# Changes to an antibody Fv against the ferric uptake regulation protein

The target was the ferric uptake regulation protein of Gammaproteobacteria: MTRNVPRKNLQAVGLKVTQPRLSIFRVLAQSSERHLSADDIHLKLAADDNEIPLATIYRVLTQFEQAGLVTRHNFESGHSVFELDSGDHHDHMICIDTGEVIEFVNEDIERLQEEVVRSAGYELIDHSLVLYVRKRH

The starting binder was an antibody Fv: VH: EVQLQQSGAELVKPGASVKLSCTASGFRIVTYQIHWVKQRPEQGLEWIGRISPILGQTRYDPKFQGKATITADTSSNSAYLQVSSLTSEDTAVYYCARPHKLRRALEYWGQGTSVTVSS VL: DIQMTQTTSSLSASLGDRVTISCRASQDISKKLNWYQQKPDGTVKLLIYYASSLASGVPSRFSGSGSGTDYSLTISNLEQEDVATYFCQQKYSELLTFGGGTKLEIK

Structure prediction before any mutation:
């Protein structure tokens, strides 16, 4: 990832470029884990000698969400995780025994969601589907 | 209104490179994919690749690896296709397209850019 | 690499006819198939997604069907504006591939 990509992306959505915003964006962009909590980001920044207060991280993530750069997920584990919006739509399965997050897309489900919404007289703009699962014996 | 406006026709010599542009209006490309599709004269459509501009991540059909380079500039709301080492086989119309996020189908297409490789 | 085959490259029909365009995938693609229309002026339009779902603004005389490896696009009550080339395209792989196209002409 080039040095200018984070700066240009902030500018593209109308956010002023600040060091906390750049640092948090880079953590989201460079992490091998696609779903990060604010605590995860805090730990990664601290490990890189770049300690940003947790409250600041939450504020920046909220600004990124409002600007459309990240998606917030409130899985039943009780805390939010965040991921960059790369233009890929996917839904989630959460293994209740392990906490594993499994991304999936099922186009029959996607079609039926559109049919339900259209039959009610609406246009589907977005959705979020989370399935809570466990491994079969 | 969602639109993809492509740059004008190109007449280029063999061995040169060309860089085509695709500028979006009515949306911000930063969180969408932009795809490129080639169509040789009287031939079918051929997928070149795509970019996810938020991180600049690309995927190419193997036939175009090393031949085509897809880039984006989110500050100008534009994507680019560079085609190098031009031969007569590169004479084509080149389209950019944006998929629908949920349907994952190429819903919006640019008007196409004609590239002619002639000595 | 998933090959998409449209064995009929050109088709001629009369106004009001019902025409069917076939598309075959080299493997099961689980209905992850789109249909596109390219007008003679080069403009391209999405017609069908998920093999059978009609895109916004597409007339109901267009329909898609199929599963597994075999898919088809049907145009009922053919109209002059339907003169175009029709392409299938699989989305099963991240490496998208198109069929060779079927050119539809009137008379």
């Amino acid at each position: 990832m080039t040095r200018n990509v984070p700066r240009k992306n902030l500018q593209a959505v109308g956010l002023k470029v600040t060091q906390p915003r750049l640092s948090i964006f880079r953590v989201l962009a460079q992490s091998s884990e696609r779903h990060l909590s604010a605590d995860d980001i805090h730990l990664k920044l601290a490990a890189d000698d770049n300690e940003i207060p947790l409250a600041t991280i939450y504020r920046v993530l909220t600004q990124f969400e409002q600007a459309g750069l990240v998606t917030r997920h409130n899985f039943e584990s009780g805390h939010s995780v965040f991921e960059l919006d790369s233009g890929d739509h996917h839904d989630h399965m959460i293994c209740i025994d392990t906490g594993e997050v499994i991304e999936f897309v099922n186009e029959d489900i996607e079609r039926l969601q559109e049919e339900v919404v259209r039959s009610a007289g609406y246009e589907l703009i977005d959705h979020s589907l989370v399935l809570y699962v466990r491994k079969r014996h | 209104e969602v639109q993809l406006q492509q740059s004008g026709a190109e007449l280029v010599k063999p061995g040169a490179s060309v860089k085509l542009s695709c500028t979006a209006s009515g949306f911000r490309i930063v969180t969408y994919q932009i795809h490129w599709v080639k169509q040789r004269p009287e031939q079918g459509l051929e997928w070149i690749g795509r970019i996810s501009p938020i991180l600049g991540q690309t995927r190419y059909d193997p036939k175009f690896q090393g031949k085509a380079t897809i880039t984006a500039d989110t500050s100008s709301n534009s994507a680019y296709l560079q085609v190098s080492s031009l031969t007569s086989e590169d004479t084509a119309v080149y389209y950019c397209a944006r998929p629908h996020k949920l349907r994952r189908a190429l819903e919006y297409w640019g008007q196409g850019t004609s590239v002619t490789v002639s000595s | 690499d998933i090959q998409m085959t449209q064995t009929t490259s050109s088709l001629s029909a009369s106004l009001g006819d019902r025409v069917t365009i076939s598309c075959r995938a080299s493997q099961d693609i689980s209905k992850k198939l789109n249909w596109y229309q390219q007008k003679p002026d080069g403009t391209v339009k999405l017609l069908i997604y998920y093999a059978s779902s009609l895109a916004s603004g597409v007339p109901s005389r267009f329909s898609g069907s199929g599963s597994g490896t075999d898919y088809s696009l049907t145009i009922s009550n053919l109209e002059q504006e339907d003169v175009a080339t029709y392409f299938c395209q699989q989305k099963y792989s991240e490496l998208l591939t198109f069929g060779g196209g079927t050119k539809l002409e009137i008379k």

Every structure and binding effect described here is a computational prediction, not a measurement. Numbering is sequential along each chain and follows no antibody scheme.

The site centered on the target's Asp85–His89 loop, which all three heavy-chain CDRs approached. On one side, heavy-chain CDR-H2 covered a nonpolar patch of target Phe25, Ala29 and Leu84 and reached the helix bearing Asn9. On the other, the light chain met a largely acidic target helix carrying Glu107, Glu110, Arg111 and Glu114.

Each step was compared with the reference, meaning the best design up to that point.

## Step 1: light-chain Tyr50Trp

The Tyr50Trp variant was predicted to bind more tightly than the starting design and became the reference. In CDR-L2, tyrosine had rested against target Glu107, Glu110 and Arg111, whereas tryptophan covered Glu110, Arg111 and Glu114. The broader indole probably made better use of the methylene groups that these long, charged side chains expose along the helix.

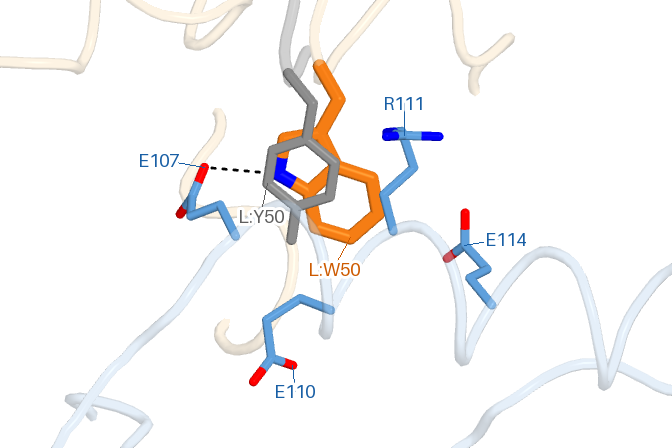
Light-chain Tyr50Trp is shown with the old side chain in gray, the new in orange, and target Glu107, Glu110, Arg111 and Glu114 in blue. Only one of the repeated predictions is pictured each time, with dashes for its possible hydrogen bonds; a bond that most other predictions lack is treated as absent in the text.

## Step 2: heavy-chain Lys101His and Arg103Tyr

For predicted binding, Lys101His with Arg103Tyr was detrimental, and both CDR-H3 changes were dropped. Lys101, paired with target Asp85 at the start, only grazed Gly87 and His89 in this reference; histidine instead hydrogen-bonded to the target's Ile125 backbone. Tyr103 escaped the like charge of target Arg118 but surrendered the salt bridge to Glu114. Heavy-chain Arg104 also lost its bridge to target Glu107, so poorer charge pairing with the helix may explain the decline.

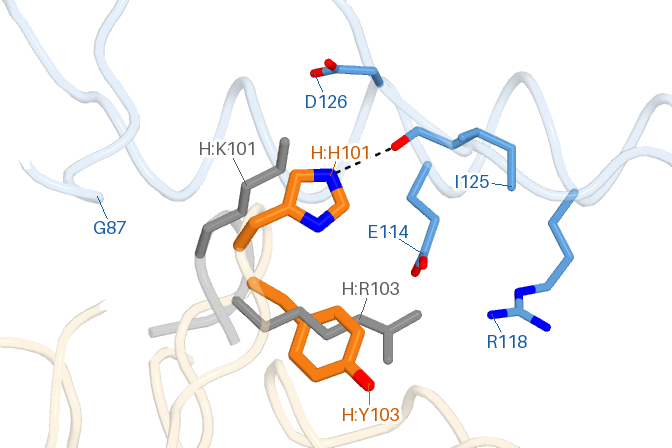
Heavy-chain Lys101His and Arg103Tyr are shown with target Gly87, Glu114, Arg118, Ile125 and Asp126.

## Step 3: heavy-chain Pro53Asp

The computed verdict on Pro53Asp was a severely impaired binder, and proline stayed. This CDR-H2 proline had scarcely touched target Asn9, and the variant could not be placed reliably on the target. The ring may have shaped the loop for its nonpolar neighbors, or an added carboxylate may have suited the acidic site poorly.

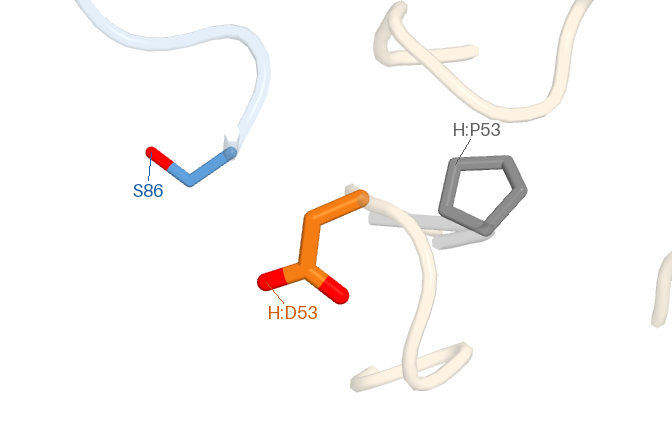
Heavy-chain Pro53Asp is shown with target Ser86.

## Step 4: heavy-chain Gln33Glu and light-chain Leu54Val

Together, Gln33Glu and Leu54Val seemed to do little to predicted binding, and neither was kept. In CDR-H1, glutamate replaced a hydrogen bond to target Asp88 with a close approach of like charges. Heavy-chain Arg104 switched its salt bridge from target Glu107 to Asp88, perhaps compensating. The light-chain valine gave up only a glancing contact with target Arg118.

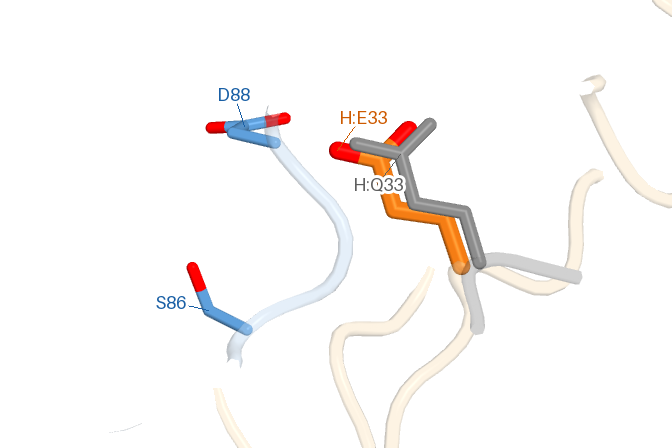
Heavy-chain Gln33Glu is shown with target Ser86 and Asp88.

## Step 5: heavy-chain Gln33His and Lys101Arg

With Gln33His and Lys101Arg, the modelled complex was tighter than the reference, and both were carried forward. His33 preserved the hydrogen bond to target Asp88, added one to the Ser86 backbone and lay against Gly87. Arg101 turned lysine's marginal contacts into a salt bridge with target Asp85 and packing against Gly87. A firmer hold on the central loop was the likely benefit, although neither change could be credited alone.

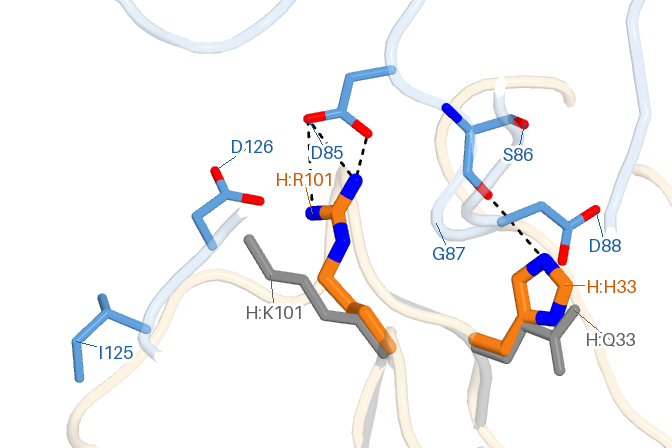
Heavy-chain Gln33His and Lys101Arg are shown with target Asp85, Ser86, Gly87 and Asp88.

## Step 6: heavy-chain His33Asn and Arg101Tyr

For computed binding, His33Asn with Arg101Tyr was strongly detrimental, so the reference stood. The pair removed the imidazole that engaged target Ser86 through Asp88 and the charge that met Asp85. Those losses plausibly mattered, but no dependable binding geometry emerged to show what the replacements did.

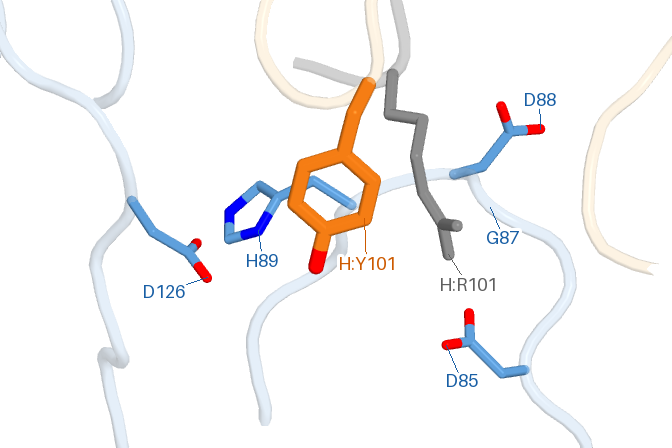
Heavy-chain Arg101Tyr is shown with target Asp85, Gly87, Asp88, His89 and Asp126.

## Step 7: heavy-chain Tyr32Asn and light-chain Lys32Thr

The variant carrying Tyr32Asn and Lys32Thr was predicted to be an improved binder and became the reference. Like their predecessors, heavy-chain Asn32 brushed target Gly87 and light-chain Thr32 leaned on Glu107, so the local contacts did not explain the gain. The smaller side chains may have let the Fv settle differently: heavy-chain Leu55 gained packing on target Phe25 and Leu84, and heavy-chain Leu102 on Leu124. Losses included the hydrogen bond from heavy-chain His33 to target Asp88.

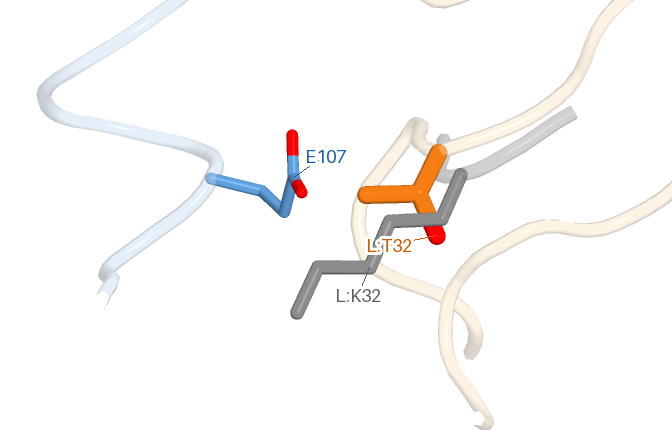
Light-chain Lys32Thr is shown with target Glu107.

## Step 8: heavy-chain Arg28Tyr and Leu102Met

Arg28Tyr and Leu102Met appeared to leave predicted affinity about where it was, and were not retained. In CDR-H1, tyrosine added target Ala12 to arginine's contact with Val13. In CDR-H3, methionine kept target His89 and Leu124 and reached Asp126. The wider contact brought no net advantage, possibly because heavy-chain Leu55 slipped off target Phe25.

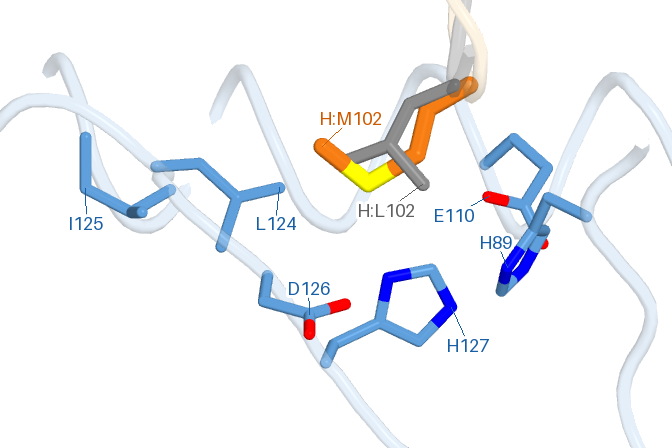
Heavy-chain Leu102Met is shown with target His89, Glu110 and Leu124 through His127.

## Step 9: heavy-chain Val30Thr and light-chain Ser53Tyr

The variant with Val30Thr and Ser53Tyr was expected to bind less tightly than the reference and was set aside. Heavy-chain Val30 had packed against target Asn9, whereas the similarly sized but polar threonine only skimmed the surface. Light-chain Tyr53 exchanged serine's faint contact with target Glu114 for packing on Glu115 and Arg118. That gain may have been outweighed on the heavy-chain side, where packing against target Lys8, Val13 and Phe25 also disappeared.

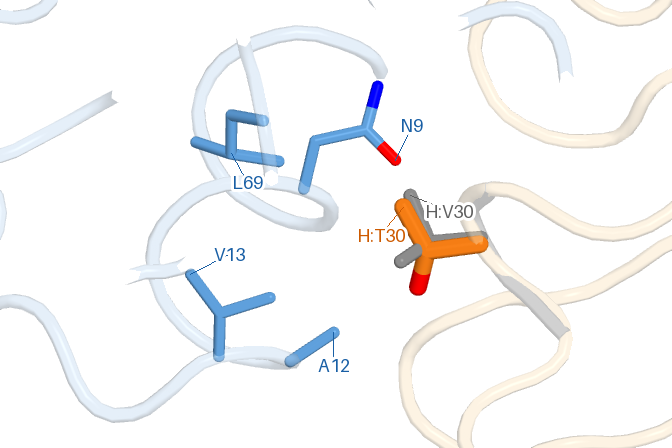
Heavy-chain Val30Thr is shown with target Asn9, Ala12, Val13 and Leu69.

## Step 10: heavy-chain Arg28Tyr and light-chain Ser53Asn

For modelled binding, Arg28Tyr with Ser53Asn was essentially neutral, leaving the reference unchanged. Heavy-chain Tyr28 again covered target Ala12 as well as Val13. Light-chain Asn53 remained as peripheral as serine, just reaching target Glu114, Glu115 and Arg118. The result suggested that heavy-chain position 28 did not need a positive charge.

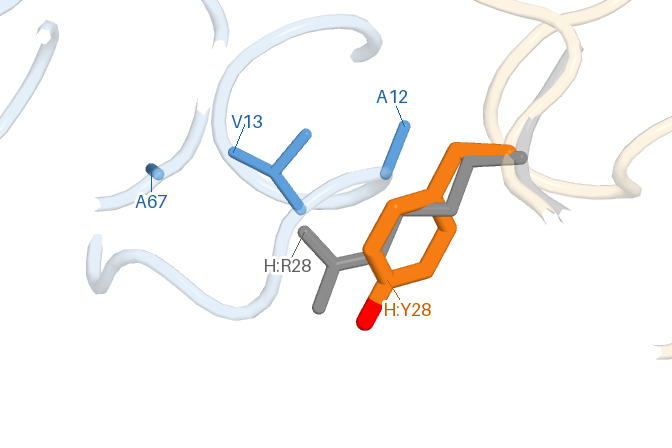
Heavy-chain Arg28Tyr is shown with target Ala12, Val13 and Ala67.

## Step 11: heavy-chain Leu55Ile and Arg101Lys

The predicted verdict on Leu55Ile with Arg101Lys was a roughly equivalent binder, which was not adopted. Isoleucine kept target Ala29 but traded Phe25 and Leu84 for Met1. Lysine lost the packing on target Gly87 yet maintained the Asp85 salt bridge, suggesting that either cation could serve here.

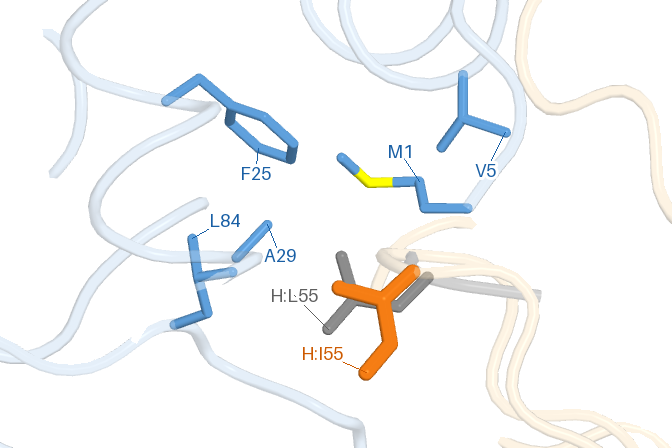
Heavy-chain Leu55Ile is shown with target Met1, Val5, Phe25, Ala29 and Leu84.

## Step 12: heavy-chain Leu55Phe and Arg101Leu

Leu55Phe with Arg101Leu seemed to hurt predicted binding greatly, and both were discarded. Phenylalanine retained target Ala29 and Leu84 but exchanged Phe25 for Ser86. Leu101 lay along target Gly87, Asp88 and His89 with no charge to offer Asp85. The missing salt bridge was a likely cause, although the bulkier ring at heavy-chain position 55 could have contributed.

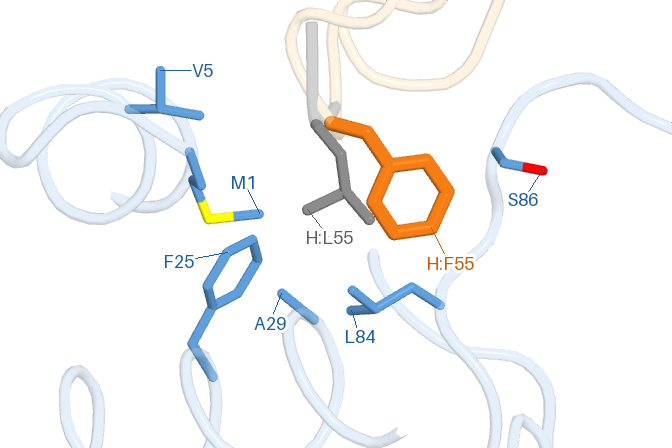
Heavy-chain Leu55Phe is shown with target Phe25, Ala29, Leu84 and Ser86.

## Step 13: heavy-chain Ser52Gly and Arg101Trp

With Ser52Gly and Arg101Trp, the complex was computed to be far weaker than the reference, which was retained. Glycine removed a CDR-H2 hydrogen bond to the target's Ser86 backbone, and heavy-chain His33 lost its bond there too. Trp101 packed against target His89 and Asp126 and made a backbone hydrogen bond with His89, but the Asp85 bridge was gone. The new contacts apparently could not replace these polar anchors.

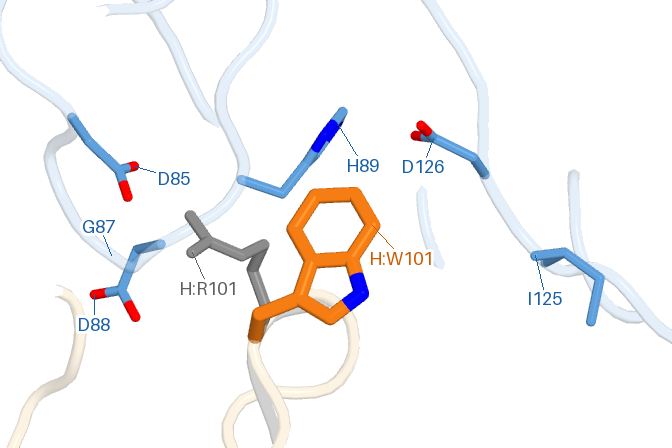
Heavy-chain Arg101Trp is shown with target Asp85, Gly87, His89 and Asp126.

## Step 14: heavy-chain Arg28Val and Leu102Ile

For predicted binding, Arg28Val with Leu102Ile was about neutral, and neither was carried forward. Valine let go of target Val13 and only grazed Ala12, while isoleucine held His89 and exchanged Leu124 for His127. Both positions again appeared tolerant of a different shape.

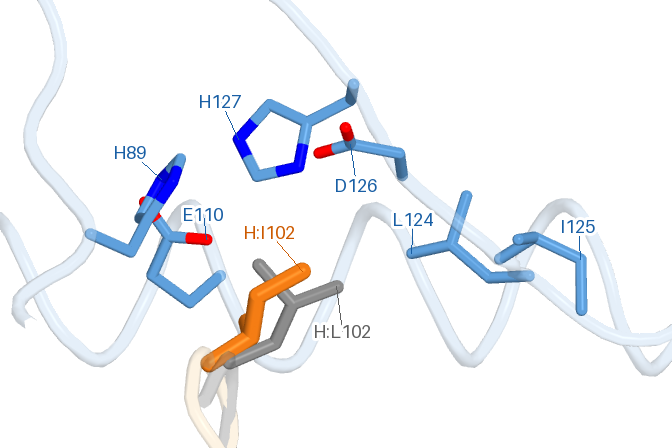
Heavy-chain Leu102Ile is shown with target His89, Glu110 and Leu124 through His127.

## The resulting design

The best design was that of step 7, which was predicted to bind far better than the start. It combined heavy-chain Tyr32Asn, Gln33His and Lys101Arg with light-chain Lys32Thr and Tyr50Trp.

Its sequence was: VH: EVQLQQSGAELVKPGASVKLSCTASGFRIVTNHIHWVKQRPEQGLEWIGRISPILGQTRYDPKFQGKATITADTSSNSAYLQVSSLTSEDTAVYYCARPHRLRRALEYWGQGTSVTVSS VL: DIQMTQTTSSLSASLGDRVTISCRASQDISKTLNWYQQKPDGTVKLLIYWASSLASGVPSRFSGSGSGTDYSLTISNLEQEDVATYFCQQKYSELLTFGGGTKLEIK

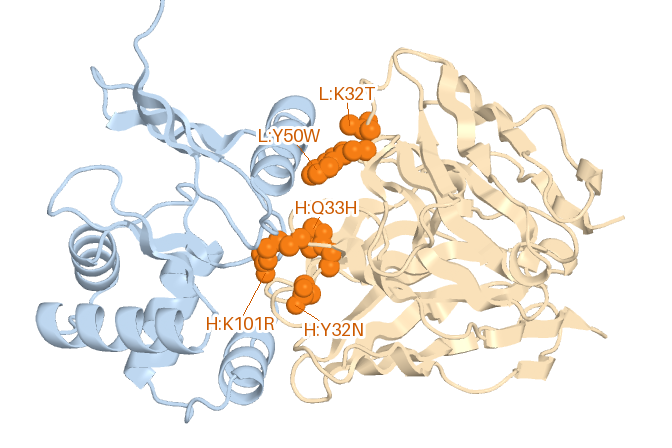
The final complex is shown with the target in pale blue, the binder in pale orange, and side chains that differ from the start as orange spheres.

## What this target wants from a binder

At the target's central loop, the predictions favored polar partners: a cation at heavy-chain position 101 for Asp85, and hydrogen-bonding side chains such as heavy-chain His33 and Ser52 for the Ser86 backbone. On either side they favored aliphatic packing, with heavy-chain Ile54 and Leu55 on the target's Phe25 and Leu84, and leucine, methionine or isoleucine at heavy-chain position 102 against target His89.

Along the acidic helix, they favored a broad aromatic face, light-chain Trp50 being the only gain traced to a single change. Around it, heavy-chain Arg103 paired with target Glu114, while heavy-chain Arg104 and light-chain Lys91 paired with target Glu107.

The predictions tolerated variety at heavy-chain position 28 but argued strongly against aspartate in place of heavy-chain Pro53. Every variant without lysine or arginine at heavy-chain position 101 also fared worse, although each carried a second change. Heavy-chain Val30Thr, Ser52Gly and Arg103Tyr and light-chain Ser53Tyr likewise warranted caution, on the evidence of pairs alone. Overall, the predictions favored added packing only where the charged and hydrogen-bonding anchors were largely preserved.